Reworking an antibody Fv against a plasmid stabilization protein

The starting design is an antibody Fv that sits against a largely helical face of an archaeal plasmid stabilization system protein, mostly through its heavy chain. Nothing here has been made or tested, so structures and binding effects alike are predictions.

Target: MGRYSVLISKKADKFLSSKIDKKIKRKILDEILDLEDFPFLALSHDMAKIKGRDNYYRFRIGSVRIIFRIEKSDRKIFIEKIDLRGSAYK

Starting Fv: VH: EVQLVQSGAEVKKPGESLKISCKGSGYIFTFADIGWVRQMPGKGLEWMGIINPEESETRYSPSFQGQVTISADKSISTAYLQWSSLKASDTAMYYCARARLKDYSYVLDIWGQGTMVTVSS VL: DIQMTQSPSTLSASVGDRVTITCRASQSISNYLAWYQQRPGKAPKLLIYKASTLHSGVPSRFSGSGSGTEFTLTISSLQPDDFATYYCQHSDKSPPTITFGQGTKVEIK

A model of the two together, with the target as the first chain:
Amino acid sequence: MGRYSVLISKKADKFLSSKIDKKIKRKILDEILDLEDFPFLALSHDMAKIKGRDNYYRFRIGSVRIIFRIEKSDRKIFIEKIDLRGSAYK
Amino acid sequence: EVQLVQSGAEVKKPGESLKISCKGSGYIFTFADIGWVRQMPGKGLEWMGIINPEESETRYSPSFQGQVTISADKSISTAYLQWSSLKASDTAMYYCARARLKDYSYVLDIWGQGTMVTVSS
Amino acid sequence: DIQMTQSPSTLSASVGDRVTITCRASQSISNYLAWYQQRPGKAPKLLIYKASTLHSGVPSRFSGSGSGTEFTLTISSLQPDDFATYYCQHSDKSPPTITFGQGTKVEIK
């Protein structure tokens, strides 16, 4: 079973470099690494497909939402956006 | 392919310096820590230390404090283990491992293939 | 500091046997215990963490149990690839410390 490689966009990287609590940041980073086991871990997380956007998913860690895209052929996952709950999302 | 690839085996003499490497690929290197583990021939696993590669913050096992240097270069996704003066008792297999903090405990979920270091006159 | 003591040090078993390995902590560690397998000549690999959570890709014949000071790793039906040395491991976050048990070698009978 091959693991997915997880990559991060400039936008998401900038969020992780912002003023966020260190403990929350470490949990976000660890949860992102769990995506390496997609799709077998998708059912154990607060995860959903994004309506109207092919291959896009979101999951939540408390008040934080993570938007990612899956490229199955290359076995890559791209973290596209990370934001706080209640932010303009669409 | 998420992996850690270590530098090759070393044969050294007492008193020589050595720096071995552990390169991560297939994951964002700064998202987890790197631990170093020693295994002397025929013996068990011994934790040596851990580094957070984003901040280069290190913690050593008391048994290894002052005996080795752990460092990282995040720009090339590589961690290092270094001796300034090798001893014959440093003969061992050295593993690097990706350390993830699961709640309050570290878990070593990806291991390098190991680097054999032999120190003899 | 916390010591991790495994038993037995060595056990002999046949393919198909049920194998149980014990790890004891010198003081309570809640469920923060992991199990690793090391086949001869190979790097260790993670089997179980948080006492009973099976790591991704690990066969379901492996299971872990316990909390506090006593933990077990069970192999329900031993396979040829399971002849290896098994290590338990505990760690604390603050300060970061990682402690391995001394290992249990599972040999062919």
């Amino acid at each position: 079973m091959g693991r997915y490689s997880v990559l991060i966009s400039k936008k998401a990287d900038k969020f992780l470099s912002s003023k966020i609590d260190k403990k929350i940041k470490r949990k976000i980073l660890d949860e992102i690494l769990d995506l390496e086991d997609f799709p077998f871990l998708a059912l154990s997380h607060d995860m959903a497909k994004i309506k109207g956007r092919d291959n896009y998913y979101r999951f939540r860690i408390g008040s934080v939402r993570i938007i990612f895209r899956i490229e199955k052929s290359d076995r890559k996952i791209f973290i596209e956006k990370i934001d706080l709950r209640g932010s303009a999302y669409k | 392919e998420v992996q850690l690839v270590q530098s090759g085996a070393e044969v050294k003499k007492p008193g020589e310096s050595l720096k071995i490497s552990c390169k991560g690929s297939g994951y964002i290197f700064t998202f987890a820590d790197i631990g170093w583990v020693r295994q002397m021939p025929g013996k068990g696993l011994e934790w040596m230390g851990i580094i957070n590669p984003e901040e280069s913050e290190t913690r050593y096992s008391p048994s290894f404090q002052g005996q080795v240097t752990i460092s990282a270069d995040k720009s090339i996704s590589t961690a290092y283990l270094q001796w300034s003066s090798l001893k014959a008792s440093d003969t061992a297999m050295y593993y690097c491992a990706r350390a993830r903090l699961k709640d309050y405990s570290y878990v070593l979920d990806i291991w390098g293939q190991g680097t054999m270091v032999t120190v003899s006159s | 500091d916390i010591q991790m003591t495994q038993s037995p040090s060595t056990l002999s078993a046949s393919v198909g046997d049920r194998v149980t390995i014990t790890c004891r902590a010198s003081q309570s560690i809640s469920n923060y215990l992991a199990w690793y397998q090391q086949r001869p000549g190979k790097a260790p690999k993670l089997l179980i963490y948080k006492a009973s959570t099976l790591h991704s890709g690990v066969p379901s014949r492996f299971s872990g149990s316990g909390s506090g000071t006593e933990f077990t790793l069970t192999i329900s039906s031993l396979q040829p690839d399971d002849f290896a040395t098994y290590y338990c491991q505990h760690s604390d976050k603050s300060p970061p410390t990682i402690t391995f048990g001394q290992g249990t070698k599972v040999e062919i009978k």

H: and L: mark the binder's heavy and light chains, each numbered sequentially, and bare residue names belong to the target. CDR-H1 covers a hydrophobic patch around I8, L16, L29, I32 and L33. CDR-H2 reaches K22, while CDR-H3 pairs with the acidic D30, D34 and E36.

The first step is H:F31Y/H:N52L/L:I98L. H:F31 rests on L16, L29, I32 and L33, H:N52 grazes R26, and L:I98 has no lasting contact. The binder ends up with better predicted binding and becomes the running best. The tyrosine keeps the hydrophobic contacts, adds I8 and hydrogen-bonds to D13, while the leucines gain nothing. That suggests H:Y31 is responsible, though the replacements aren't separated.

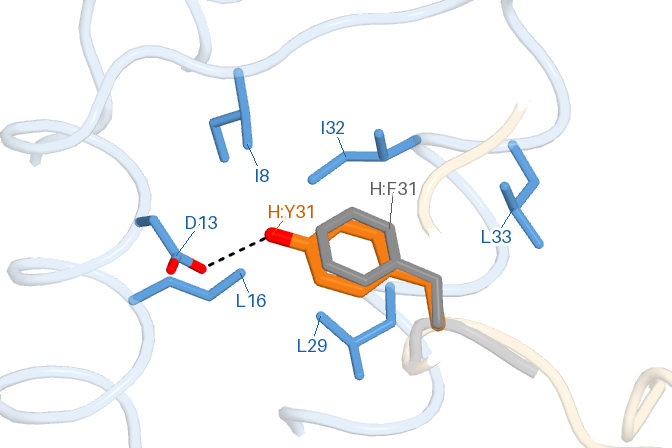
H:F31Y beside I8, D13, L16 and L29, with the old side chain gray, the new one orange and target residues blue. Here and below, any dashes link polar atoms that lie close in one sampled model; the text counts only contacts that most of the models share.

Next, H:Y31A removes that ring from the patch and from D13. Computed affinity declines. Alanine reaches only L29 and L33, and is probably too small to fill the site.

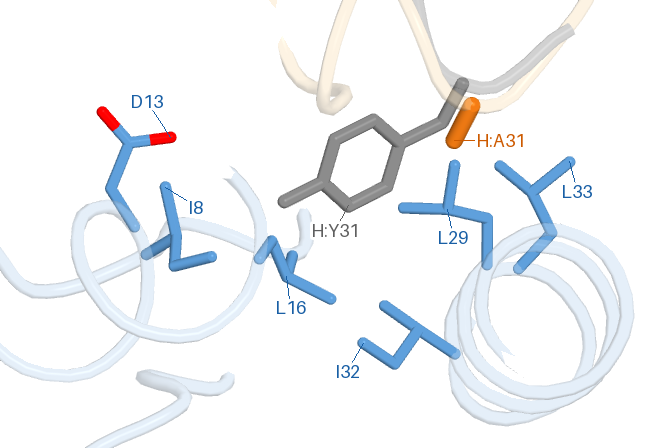
H:Y31A with I8, D13, L16, L29, I32 and L33.

H:K102H replaces a lysine that forms salt bridges with D30 and D34. When you put it in, predicted affinity falls. Histidine only brushes those aspartates, likely because it is shorter and mostly uncharged.

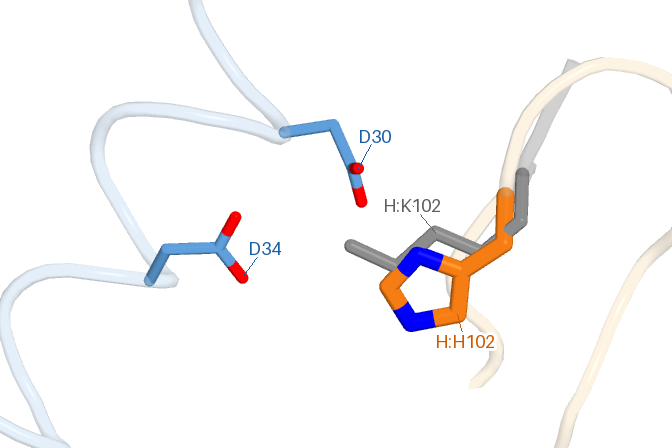
H:K102H with D30 and D34.

H:Y27R changes a CDR-H1 tyrosine lying against L33. All told, this variant is predicted to bind more strongly, and it becomes the running best. The pose shifts, with arginine lying along I8 and forming a salt bridge to D13, while H:Y31 gains a hydrogen bond to the D13 backbone. A long cationic side chain seems to suit this meeting of hydrophobic and acidic surface.

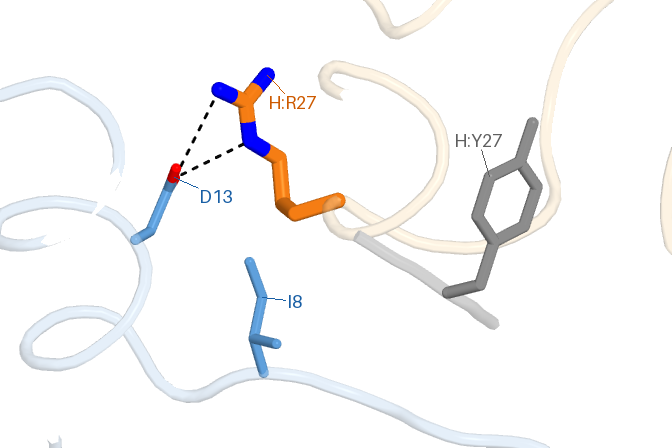
H:Y27R with I8 and D13, the old binder laid onto the new pose.

H:L101R alters a CDR-H3 leucine with no persistent target contact. In the model, the variant binds less strongly. The arginine pairs with D30 but also presses against R26, so repulsion may outweigh the new salt bridge.

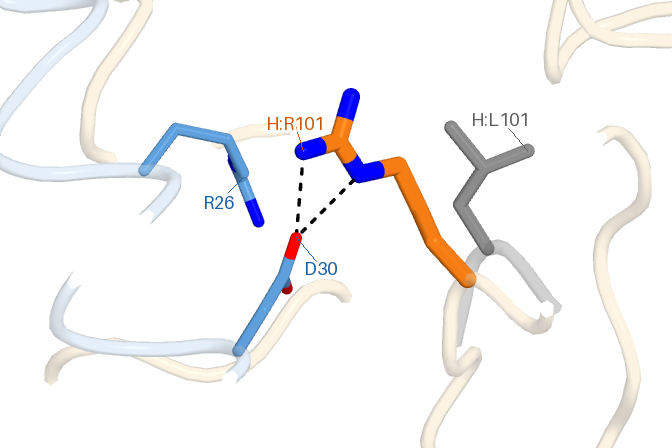
H:L101R with R26 and D30.

H:D109S removes an aspartate near the like-charged E36. The binder ends up with about the same predicted binding, so the running best stands. Serine makes no steady contact, and H:K102 loses its bridge to D34. Any relief from repulsion appears small or offset.

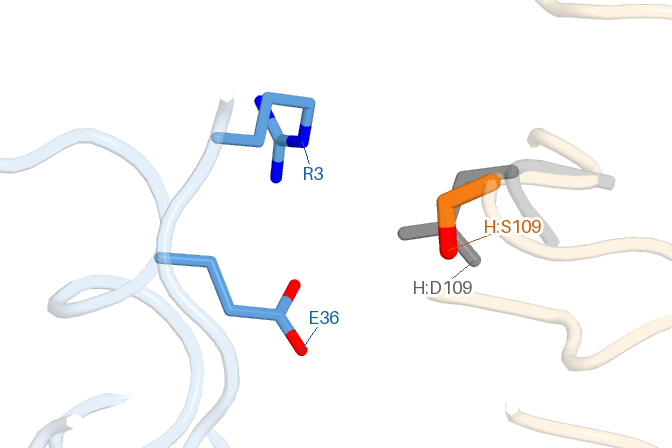
H:D109S with R3 and E36.

H:D33N neutralizes an aspartate salt-bridged to R26. Computed affinity holds steady, and the replacement isn't kept. Asparagine only skims R26, which suggests the charge is dispensable here when a polar group of similar size remains.

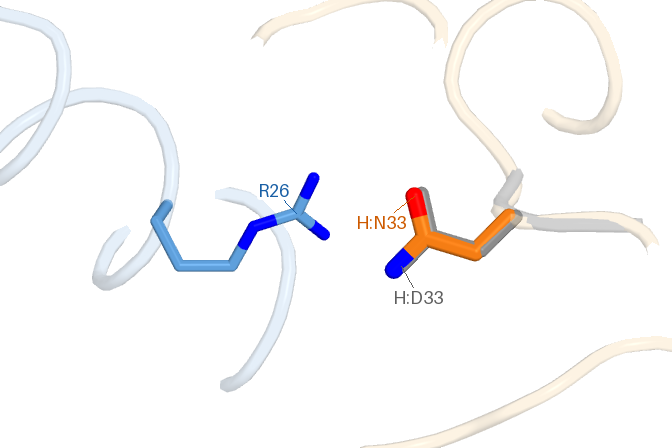
H:D33N with R26.

H:R100E reverses the charge of an arginine that hydrogen-bonds to the D30 backbone, leans on L33 and pairs with D34. With it, predicted affinity falls sharply. No reliable pose emerges, so there are no new contacts to read, but a glutamate facing those aspartates would plausibly be repelled.

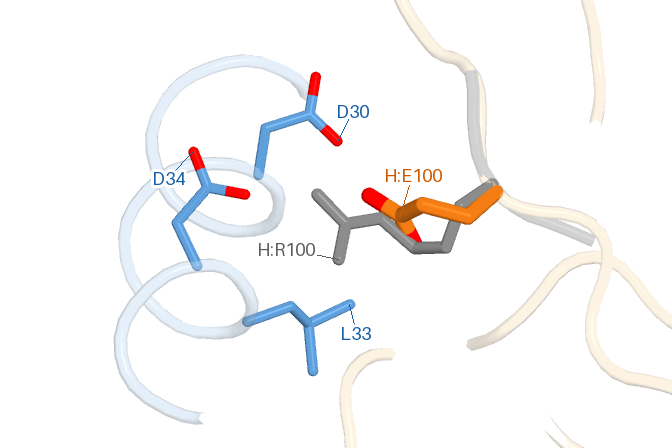
H:R100E with D30, L33 and D34, the variant laid onto the earlier design's pose.

H:R100H puts histidine in place of the same arginine. This variant is predicted to bind far more weakly. Histidine still touches L33 and hydrogen-bonds to D34, but the salt bridge and the D30 backbone bond are gone. Both results suggest the position needs positive charge, and probably reach too.

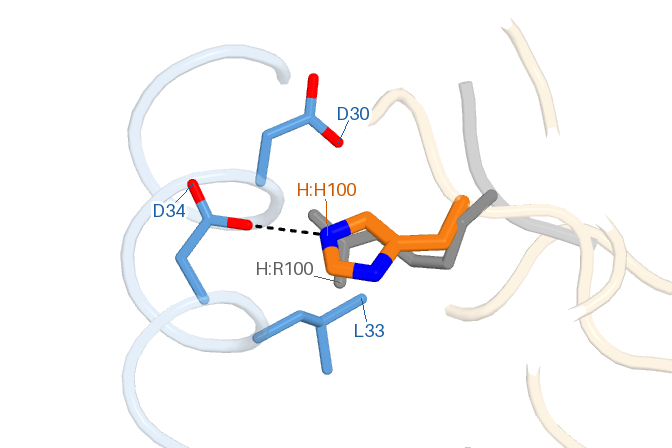
H:R100H with D30, L33 and D34.

H:I28T/H:D33I/H:E55D changes an isoleucine touching I8 and the acidic residues that pair with R26. The variant is expected to bind much less strongly. It has no trustworthy pose, so blame can't be assigned, though disturbing the hydrophobic patch and the R26 pairing together may be too much.

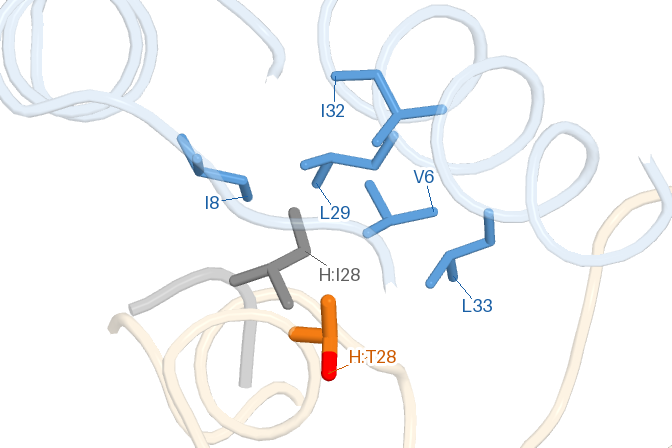
H:I28T with V6, I8, L29, I32 and L33.

H:E54I replaces a CDR-H2 glutamate that lies against K25 and forms a salt bridge with it. The binder ends up with better predicted binding and becomes the running best. Isoleucine nestles among K22, K25, R26 and L29, and H:I28 now reaches L29 too. Lysine and arginine have long hydrocarbon stems, and covering these along with L29 is probably worth more than an exposed ion pair.

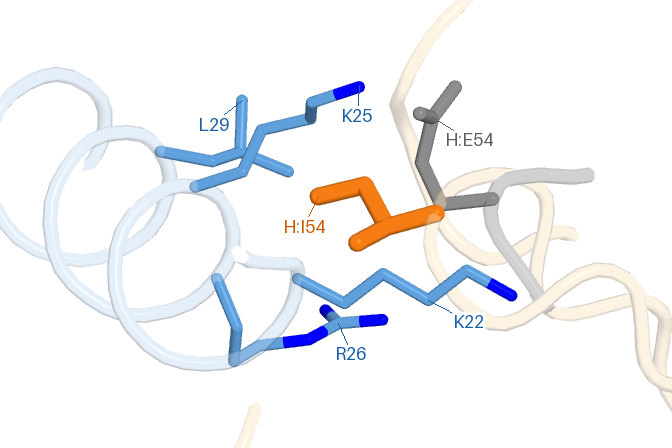
H:E54I with K22, K25, R26 and L29.

L:S56Y enlarges a CDR-L2 serine touching R3. Modelled affinity is about unchanged, and serine stays. Tyrosine contacts G2 and R3 and hydrogen-bonds to the G2 backbone and R75, while L:H55 loses R3. The added contacts don't explain the flat result.

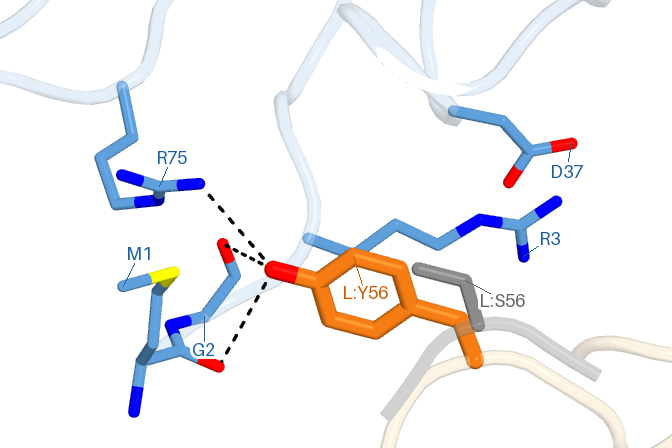
L:S56Y with M1, G2, R3, D37 and R75.

H:I28T now comes alone, at an isoleucine that touches I8, L29 and L33. When you put it in, predicted affinity falls. Threonine contacts V6 and L33 but gives up I8 and L29, and H:Y31 loses I8 and S17. The smaller, more polar side chain likely covers the patch less well.

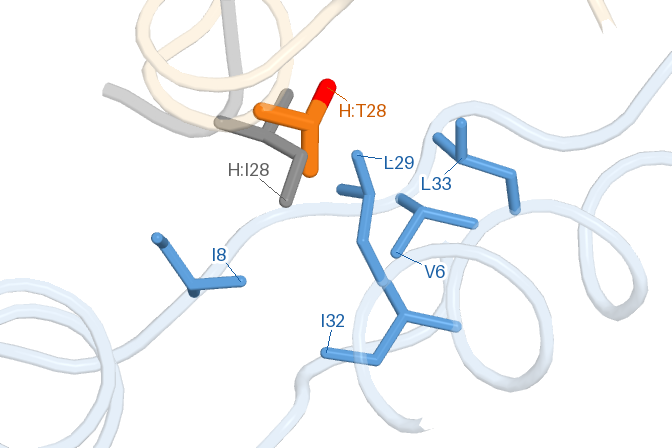
H:I28T with V6, I8, L29, I32 and L33.

H:Y31L replaces the tyrosine that now spans I8, L16, S17 and L29 and hydrogen-bonds to D13 and its backbone. All told, the variant binds more weakly in the model. Leucine keeps only L16 and L29. As with alanine, the likely cost is losing both the ring's breadth and the hydroxyl.

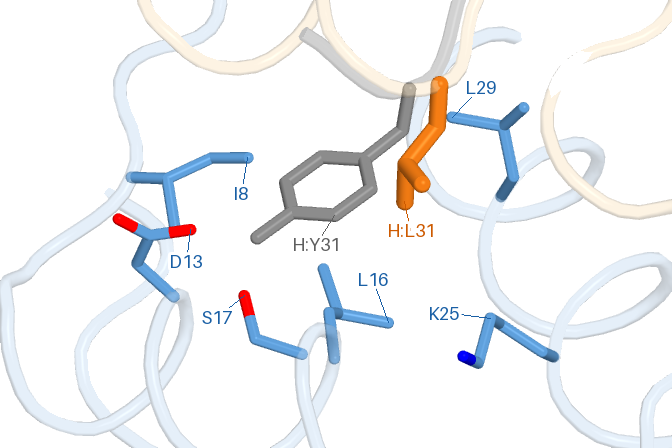
H:Y31L with I8, D13, L16, S17, K25 and L29.

H:D33S shortens the aspartate paired with R26. The variant is predicted to bind less strongly. Serine hydrogen-bonds to R26, but H:I54 loses L29 and H:Y31 loses I8. Since asparagine was tolerated, size may matter more than charge, although that comparison came before H:E54I.

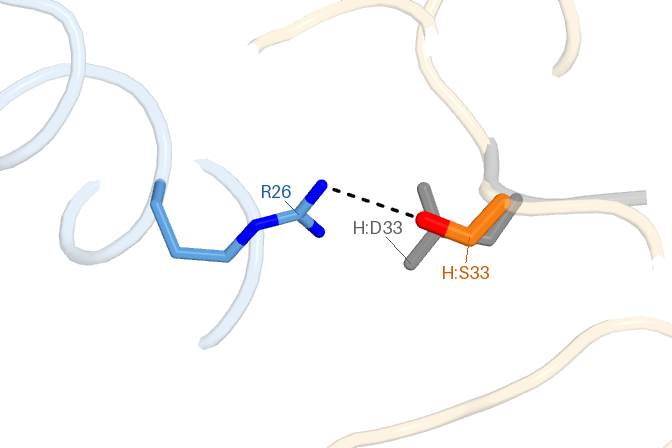
H:D33S with R26.

H:I28N puts an amide in place of the isoleucine against I8, L29 and L33. The binder ends up with far worse predicted binding. Asparagine touches V6 and hydrogen-bonds to its backbone, abandoning the old partners, and H:Y31 loses I8 and its bond to the D13 backbone. Together with threonine, this suggests the cost grows with polarity.

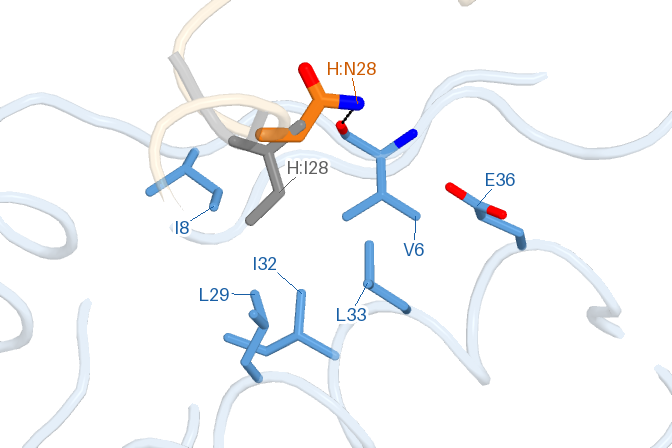
H:I28N with V6, I8, L29, I32, L33 and E36.

The best design overall carries H:Y27R/H:F31Y/H:N52L/H:E54I/L:I98L. It has a confidently modelled interface and is predicted to bind far better than the start.

Final Fv: VH: EVQLVQSGAEVKKPGESLKISCKGSGRIFTYADIGWVRQMPGKGLEWMGIILPIESETRYSPSFQGQVTISADKSISTAYLQWSSLKASDTAMYYCARARLKDYSYVLDIWGQGTMVTVSS VL: DIQMTQSPSTLSASVGDRVTITCRASQSISNYLAWYQQRPGKAPKLLIYKASTLHSGVPSRFSGSGSGTEFTLTISSLQPDDFATYYCQHSDKSPPTLTFGQGTKVEIK

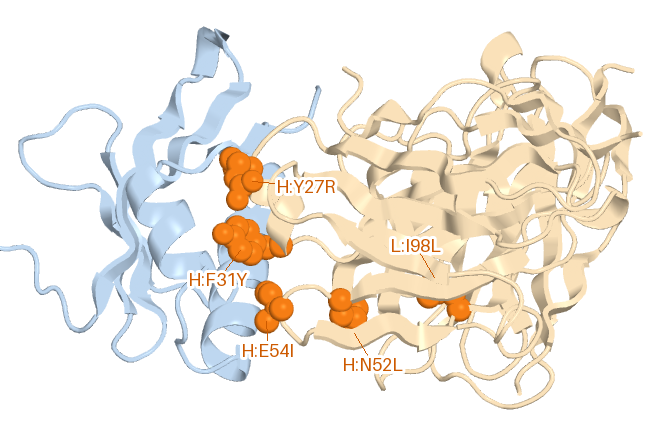
The whole final complex, with the target pale blue, the binder pale orange and side chains that differ from the start as orange spheres.

For this target, the predictions favor broad hydrophobic coverage with well-placed charges around it. That means isoleucine at H:28 over I8, L29 and L33, tyrosine at H:31 spanning the patch and bonding to D13, and isoleucine at H:54 against L29 and the stems of K22, K25 and R26. They favor long cationic side chains facing the acids: arginine at H:27 for D13, arginine at H:100 for D34 and the D30 backbone, and lysine at H:102 for D34 and D37. Beside R26, aspartate or a similarly sized polar residue suits H:33, while H:109 and L:56 look more forgiving.

The predictions argue against polar residues at H:28, smaller ones at H:31 or H:33, histidine at H:100 or H:102, an acid at H:100, and arginine at H:101, where it crowds R26.